# Reshaping a nanobody against an Algoriphagus acyl carrier protein

Our target was an acyl carrier protein from Algoriphagus, or possibly one domain of it: MDDTVQTTKEKILETIIGILKKQKRFKDFEITGKTHLDRDLKMNAVEIAKFARGMEVSFGIQITSNTMVFLRDMESLVFYIDTQIFKKITQV

Our starting binder was this nanobody: QVQLQESGGGLVQPGGSLRLSCAASGSSIKNYMMGWYRQPPGKQREWVATILPDGITFYADSVKGRFAISRDNAKNTVYLQMNDLKPEDTAVYYCNALGLSDSSWGQGTQVTVSS

Folding the sequences together gives this model.
């Protein structure tokens, strides 16, 4: 019962993994919260830009290229996205 | 510029259910973060639930497990299914649309939970 309820951060993680796997090169990668964009995925600038744009559309938030310079693993992106969503919710 | 109109409010007994609707016009809500807020009598407006463009949902602790937000982009409409209603859920319920650079509020619909 309670074990089937995903946390907000788990839902965000699942979603960004799905967004990333829309790019063919990453389809079969094993991706977790610990996965690093450079060390593990070796993403180039085009791949990062596509990823960022997909996240912006899915979550309804802005994700700048400057943000992507500093947030280099999946769990740091999840935390940032969660924070930005609640910032928008509370600013109304 | 999105215009929002809520409906479905009313008087219901504790333990009852209601489904609120929020019909949007003027623009598609497809890329909007949509939400429900409520203002209890004599209190400040408080957040209830949010649904993102991709369908991920968020809920205030006080309504988790009882309320469900959903969206139907084809009908340009957002819903709030409210189950197991309690007197403390009594409030005016407002729909909100948040775009990247704009936001809109509906006029509200009254929900009264009373025995």
């Amino acid at each position: 019962m309670d074990d089937t309820v995903q946390t907000t951060k788990e839902k965000i993680l699942e979603t960004i993994i799905g967004i990333l796997k829309k790019q063919k090169r990453f389809k079969d990668f094993e991706i977790t919260g610990k996965t690093h964009l450079d060390r593990d995925l070796k993403m180039n600038a085009v791949e990062i830009a596509k990823f960022a744009r997909g996240m912006e559309v899915s979550f309804g938030i802005q994700i700048t290229s400057n943000t992507m310079v500093f947030l280099r693993d999946m769990e740091s992106l999840v935390f940032y996205i969660d924070t930005q969503i609640f910032k928008k919710i509370t600013q109304v | 510029q999105v215009q929002l109109q809520e409906s479905g409010g009313g008087l219901v007994q504790p333990g009852g259910s209601l489904r609120l609707s929020c019909a949007a016009s003027g623009s598609s809500i497809k890329n909007y973060m949509m939400g429900w807020y409520r203002q209890p009598p004599g209190k400040q407006r408080e957040w209830v639930a949010t649904i993102l463009p991709d369908g991920i949902t968020f809920y205030a602790d006080s309504v988790k497990g009882r309320f469900a937000i959903s969206r139907d982009n084809a009908k340009n409409t957002v819903y709030l299914q409210m189950n197991d209603l309690k007197p403390e859920d009594t409030a005016v319920y407002y729909c909100n649309a948040l775009g990247l650079s704009d936001s809109s509020w509906g006029q509200g619909t009254q929900v009264t939970v009373s025995s």

The site brought together the target's helical residues T8, K11, I12, T15, V57 to F59 and I85 to I89, with G60, I61, Q62 and V92 in loops. The nanobody covered it with its CDR loops and part of its framework. Numbering runs sequentially along each chain, without an antibody scheme, and replacements always refer to the binder.

Nothing here was measured: every structure and binding effect is a computational prediction.

## 1. L52Q+L100S

We began with L52Q+L100S, which rendered the binder far less potent than the starting design in the prediction. L52 in CDR2 had rested against target F59, and L100 in CDR3 against target I61. With both made polar, no reliable pose emerged. Giving up hydrophobic contact was a plausible cause, though we could not separate the positions.

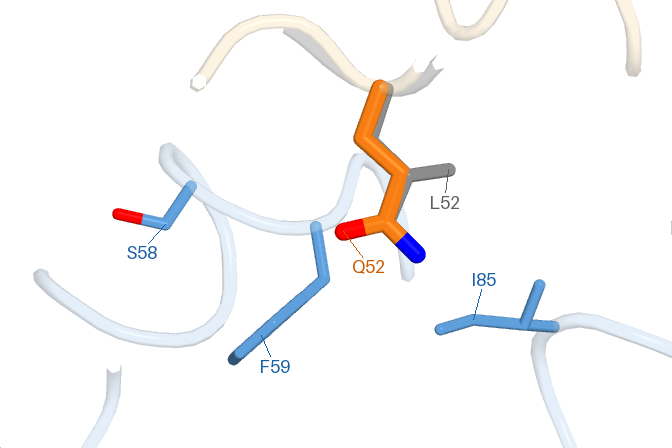
L52Q, overlaid on the earlier pose near target S58, F59 and I85, with the old side chain gray, the new one orange and the target's residues blue. In every panel, a dashed line is a polar contact in that particular model; the text goes by what most predictions agree on, which may be fewer bonds.

## 2. M33I+L100N

For M33I+L100N, the predicted outcome against the starting design was a large loss. M33 in CDR1 had leaned on target K88, while L100 supplied nonpolar surface to target I61. The variant could not be placed with confidence, so either the branched isoleucine or the polar asparagine might have been responsible.

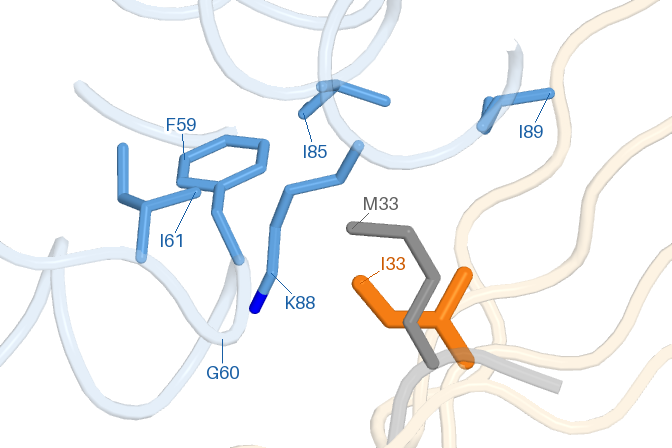
M33I beside target F59, G60, I61, I85, K88 and I89.

## 3. L98R

With L98R, predicted affinity was severely compromised. L98 in CDR3 had nestled against target K88 and V92, and arginine left no trustworthy pose. Leucine can pack along a lysine's hydrocarbon stem, whereas arginine brings a positive charge of its own, a likely mismatch here.

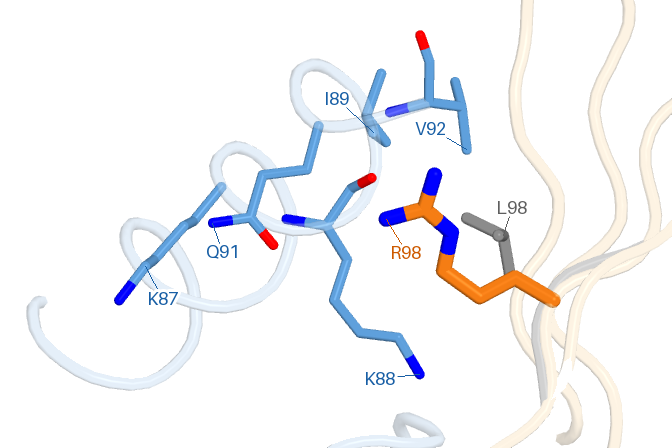
L98R, overlaid on the earlier pose near target K87, K88, I89, Q91 and V92.

## 4. M33I+F58M

For M33I+F58M, the computed call was far better, and this became the best design so far. I33 kept methionine's contact with target K88 and added G60. In CDR2, M58 retained target T8 and I85 but gave up F86, as did framework W47.

The neighbors shifted too. Binder D54 gained a hydrogen bond to target T15 and contact with F59, binder I56 traded T15 for I12, and binder L52 left F59. Exchanging a rigid ring for a flexible chain may have helped the surfaces settle, but neither replacement could claim the gain alone.

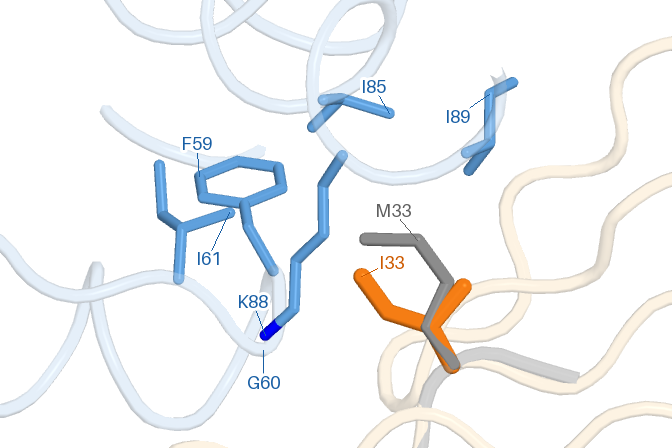
M33I among target F59, G60, I61, I85, K88 and I89.

## 5. I33P+M34L

I33P+M34L made the binder much weaker, by prediction, than the design carrying M33I+F58M. I33 had touched target G60 and K88, whereas binder M34 had no steady target contact. The new pose was uncertain. Proline may have distorted the backbone, or leucine may have disturbed the nanobody's own packing.

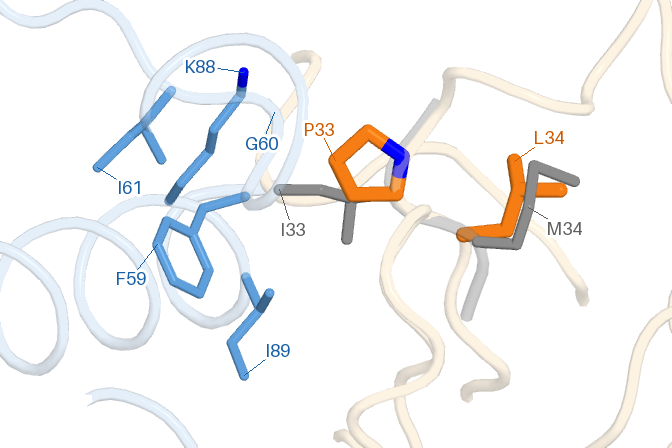
I33P+M34L, overlaid on the earlier pose near target F59, G60, I61, K88 and I89.

## 6. T50L+L100R

The modelled result of T50L+L100R, compared with the best design so far, was a heavy loss. T50 in CDR2 had sat against target I89, and L100 against target G60 and I61. No dependable complex formed. Leucine might have crowded position 50, while arginine brought charge to a largely nonpolar patch.

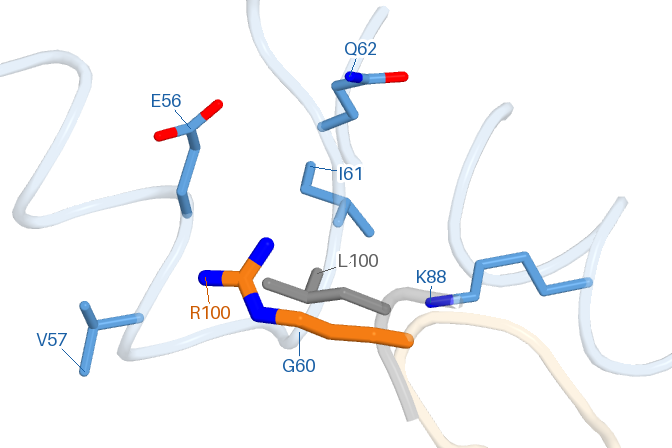
L100R near target E56, V57, G60, I61, Q62 and K88.

## 7. L52I+L100V

Under L52I+L100V, expected affinity was reduced. I52 preserved leucine's contact with target I85 and added F59. The shorter V100, however, lost target G60 and I61 and only grazed K88. Both side chains stayed hydrophobic, which suggested that reach and shape mattered too.

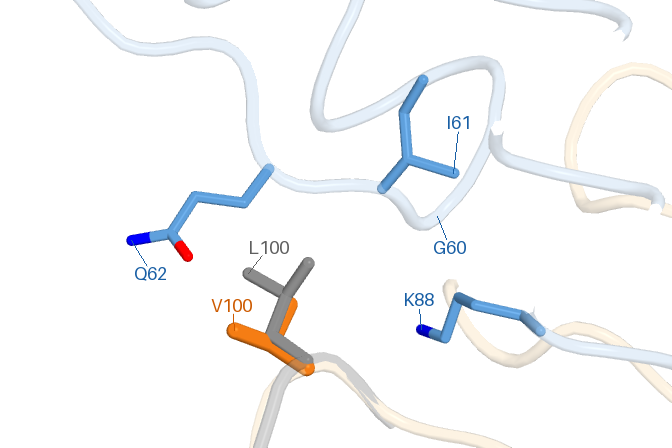
L100V with target G60, I61, Q62 and K88.

## 8. I56S+L100S

On I56S+L100S, the prediction came out far worse. I56 in CDR2 had lain against target K11 and I12, and L100 against the target's G60–I61 loop. With small, polar serines, the binder found no convincing placement, perhaps because two separate patches had lost their hydrophobic cover.

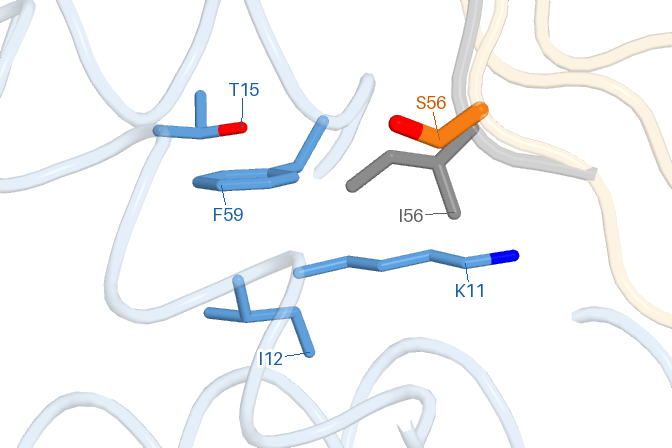
I56S, overlaid on the earlier pose near target K11, I12, T15 and F59.

## 9. P53T+L100M

P53T+L100M left the binder far less potent in the model. P53 in CDR2 had fitted against target S58, F59 and G60; threonine instead made a hydrogen bond to the S58 backbone. M100 held target I61 but lost G60. Binder I33 also lost G60, and binder D54 stopped packing against S58 and F59. The new bond apparently could not repay that packing.

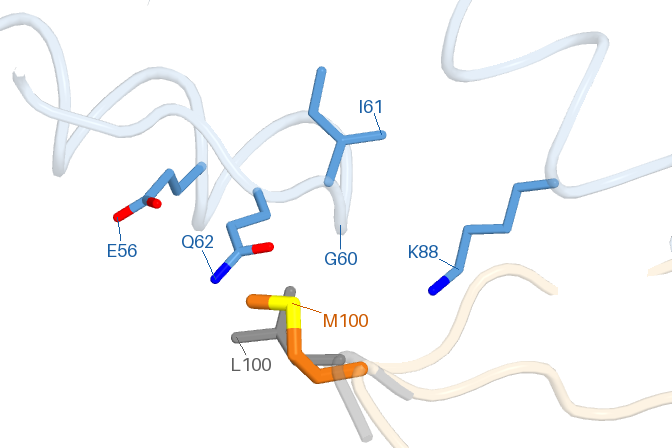
L100M alongside target E56, G60, I61, Q62 and K88.

## 10. N96L+G99Q

With N96L+G99Q, both in CDR3, the computed outcome was a major loss. L96 made proper contact with target V92, which asparagine had only brushed. But the backbone hydrogen bond from G99 to target K88 disappeared, and binder L100 lost target I61. Glycine may have allowed a loop shape that glutamine could not adopt.

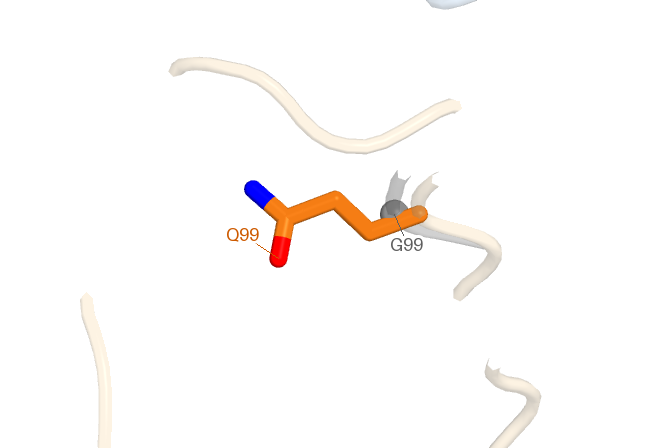
G99Q, with no target residue close enough to be drawn.

## 11. L98R

L98R returned, now on top of M33I+F58M, and predicted affinity was badly impaired. Here L98 had touched target I89 as well as K88 and V92. Arginine again gave no credible pose. Seeing this in two backgrounds strengthened the inference that the spot suited an uncharged, hydrophobic side chain.

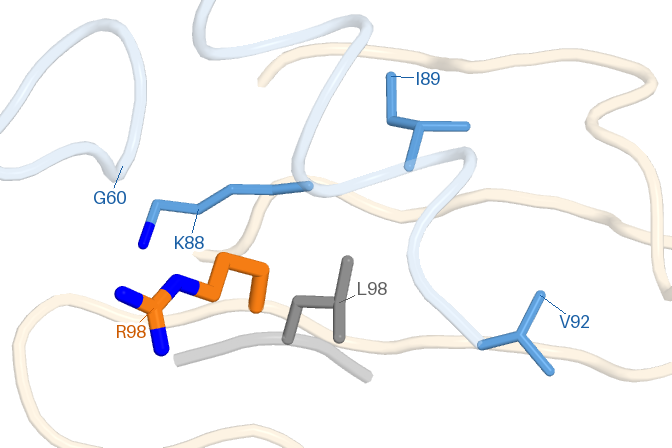
L98R next to target G60, K88, I89 and V92.

## 12. P53Q

The modelled verdict on P53Q was much worse. Proline's compact ring had met target S58, F59 and G60, and with glutamine the binding arrangement was unresolved. A long, polar chain probably fitted that surface poorly, and it also removed proline's restraint on CDR2.

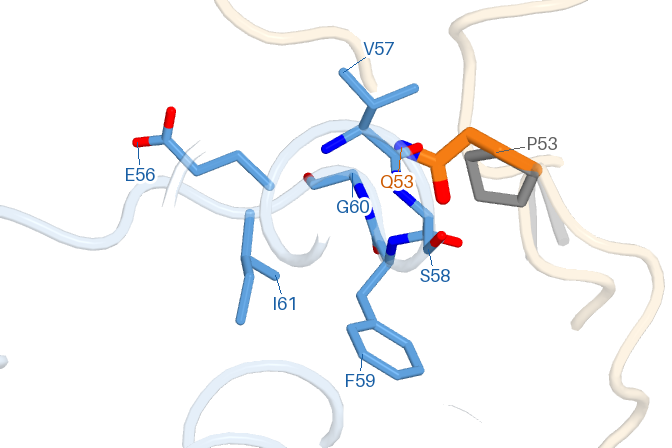
P53Q, overlaid on the earlier pose near target E56, V57, S58, F59, G60 and I61.

## 13. L52I+I56Y

L52I+I56Y was predicted to make the binder far less potent. I52 again touched target F59 and I85. Y56 kept target K11 and both packed against and hydrogen-bonded to T8, but abandoned I12. Elsewhere, binder L100 gained a backbone hydrogen bond to target Q62, and binder D54 lost F59. These contacts did not readily explain so large a drop.

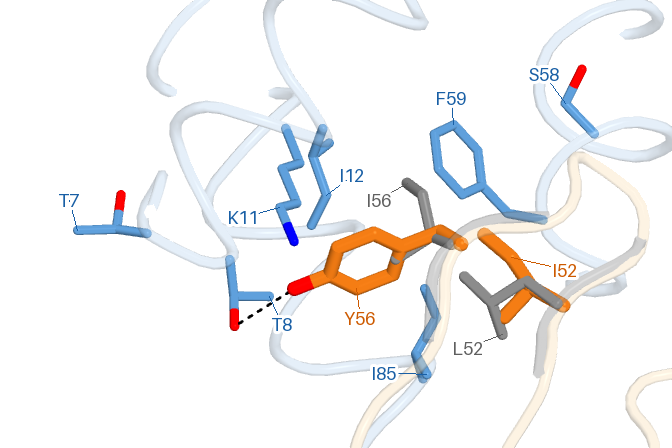
L52I+I56Y among target T7, T8, K11, I12, S58, F59 and I85.

## 14. I33L

For I33L, the expected outcome relative to the best design so far was a steep loss. Isoleucine had contacted target G60 and K88, yet its isomer yielded no reliable pose. Size and hydrophobicity hardly changed, so the position of the side chain's branch probably mattered.

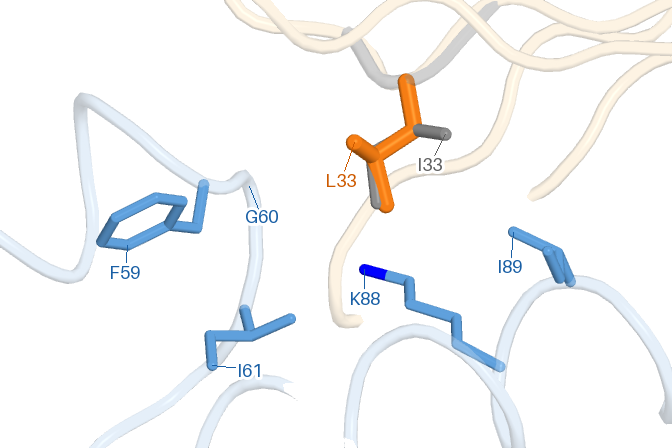
I33L, overlaid on the earlier pose near target F59, G60, I61, K88 and I89.

## 15. N31S+I33L

With N31S+I33L, computed affinity was greatly diminished. N31 in CDR1 had only skimmed target V57 and G60, beside I33's contacts with G60 and K88. The placement was again uncertain. Since I33L had done this alone, we learned only that serine did not rescue it.

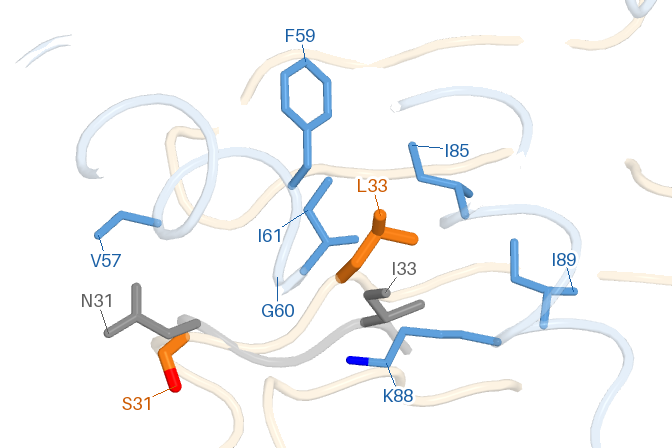
N31S+I33L near target V57, F59, G60, I61, I85, K88 and I89.

## 16. I56L+L100Q

For I56L+L100Q, the predicted call was far worse. I56 had covered target K11 and I12, and L100 target G60 and I61; the variant had no well-defined pose. A polar residue at 100 had once more accompanied a loss, although the altered branching at 56 could also have contributed.

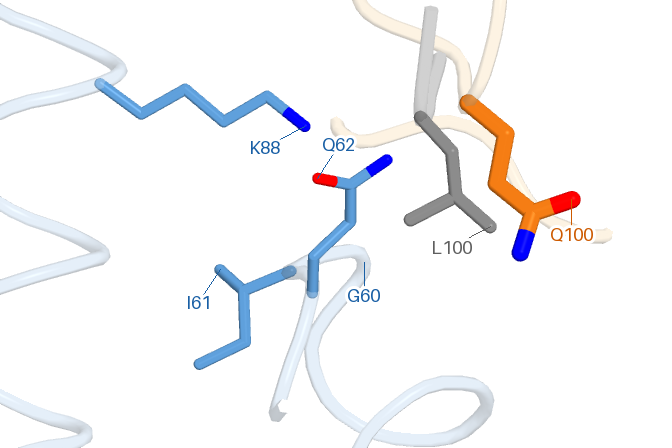
L100Q, overlaid on the earlier pose near target G60, I61, Q62 and K88.

## 17. D54A

D54A rendered the binder more potent in the prediction, and joined M33I+F58M in the best design so far. Alanine gave up aspartate's hydrogen bond to target T15 and its contact with F59. It kept both the packing and the backbone-to-backbone hydrogen bond with target S58. Lost contacts would not explain a gain, but stripping water from a carboxylate may have cost more than its bond returned.

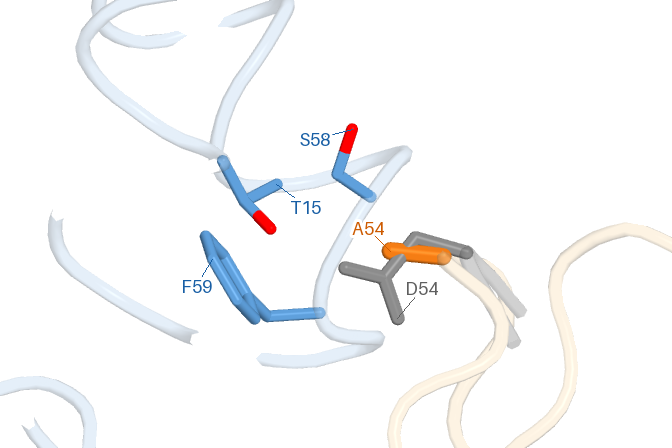
D54A beside target T15, S58 and F59.

## 18. T50M+A54Q

Against that updated design, the modelled outcome of T50M+A54Q was a large loss. M50 reached target I85 as well as I89, and Q54 restored the hydrogen bond to target T15 while retaining the S58 contacts. Binder L52 gained target F59, but binder I33 lost it, and binder M58 lost I85. The longer side chains may have displaced their neighbors.

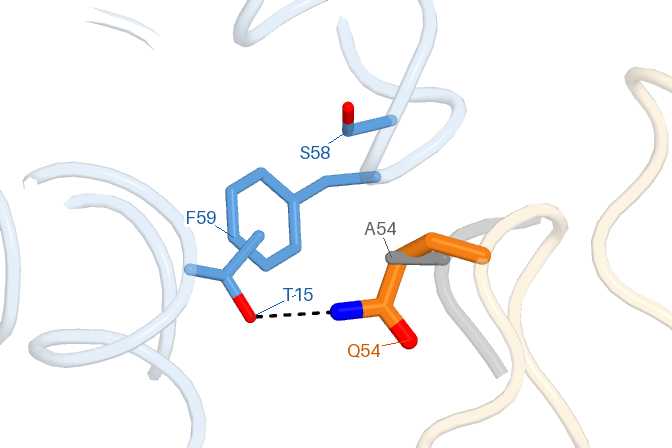
A54Q with target T15, S58 and F59.

## 19. P53I

With P53I, predicted affinity was sharply compromised. Isoleucine touched only target S58, losing proline's contacts with F59 and G60. Binder I33 also lost F59 and G60, and binder A54 no longer packed against S58. With polar and hydrophobic substitutes both faring poorly, proline's shape and rigidity seemed the likely requirement.

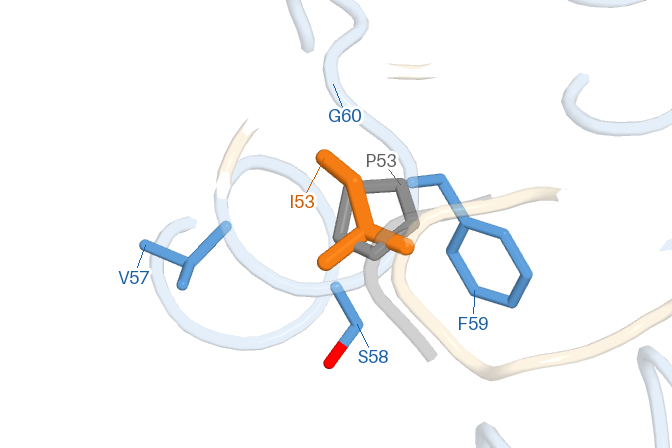
P53I near target V57, S58, F59 and G60.

## What this target asked of a binder

The overall best design carried M33I+F58M+D54A, had a confidently modelled interface, and was predicted to bind far better than the start: QVQLQESGGGLVQPGGSLRLSCAASGSSIKNYIMGWYRQPPGKQREWVATILPAGITMYADSVKGRFAISRDNAKNTVYLQMNDLKPEDTAVYYCNALGLSDSSWGQGTQVTVSS

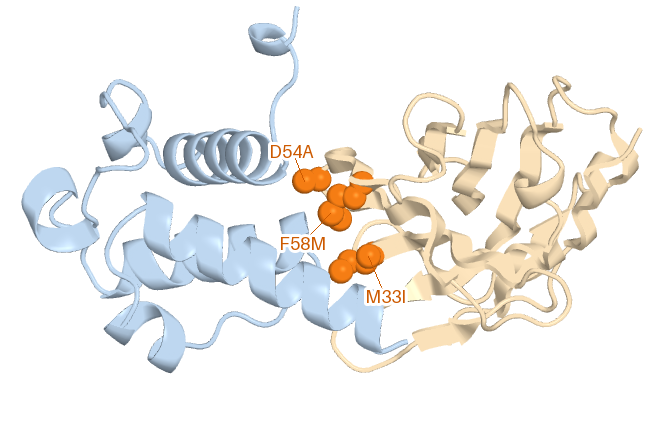
The whole final complex, with the target pale blue, the binder pale orange and side chains that differ from the start as orange spheres.

The predictions favored closely fitted, mostly nonpolar side chains. Around target S58 to G60, that meant isoleucine at binder position 33, proline at 53 and a small alanine at 54. At the target's K88 and V92, they favored the binder's leucine at 98.

They also supported keeping binder T50 on target I89, L52 on I85, I56 on K11 and I12, M58 on T8, I85 and I89, and L100 on G60 to Q62. Those positions, like G99, changed only in pairs, so their individual preferences were less certain.

The final hydrogen bonds all involved a backbone: binder A54 to target S58, G99 to K88, Y37 to I89 and R45 to V92. The last two came from the untested framework, where W47 and W105 also packed against target I89 and V92.

The predictions argued against charge at 98, replacing P53, and even swapping I33 for leucine. More tentatively, they disfavored polar or shorter residues at 100, extra bulk at 50 and replacing G99. Above all, they gave no reason to trade well-fitted packing for an additional hydrogen bond.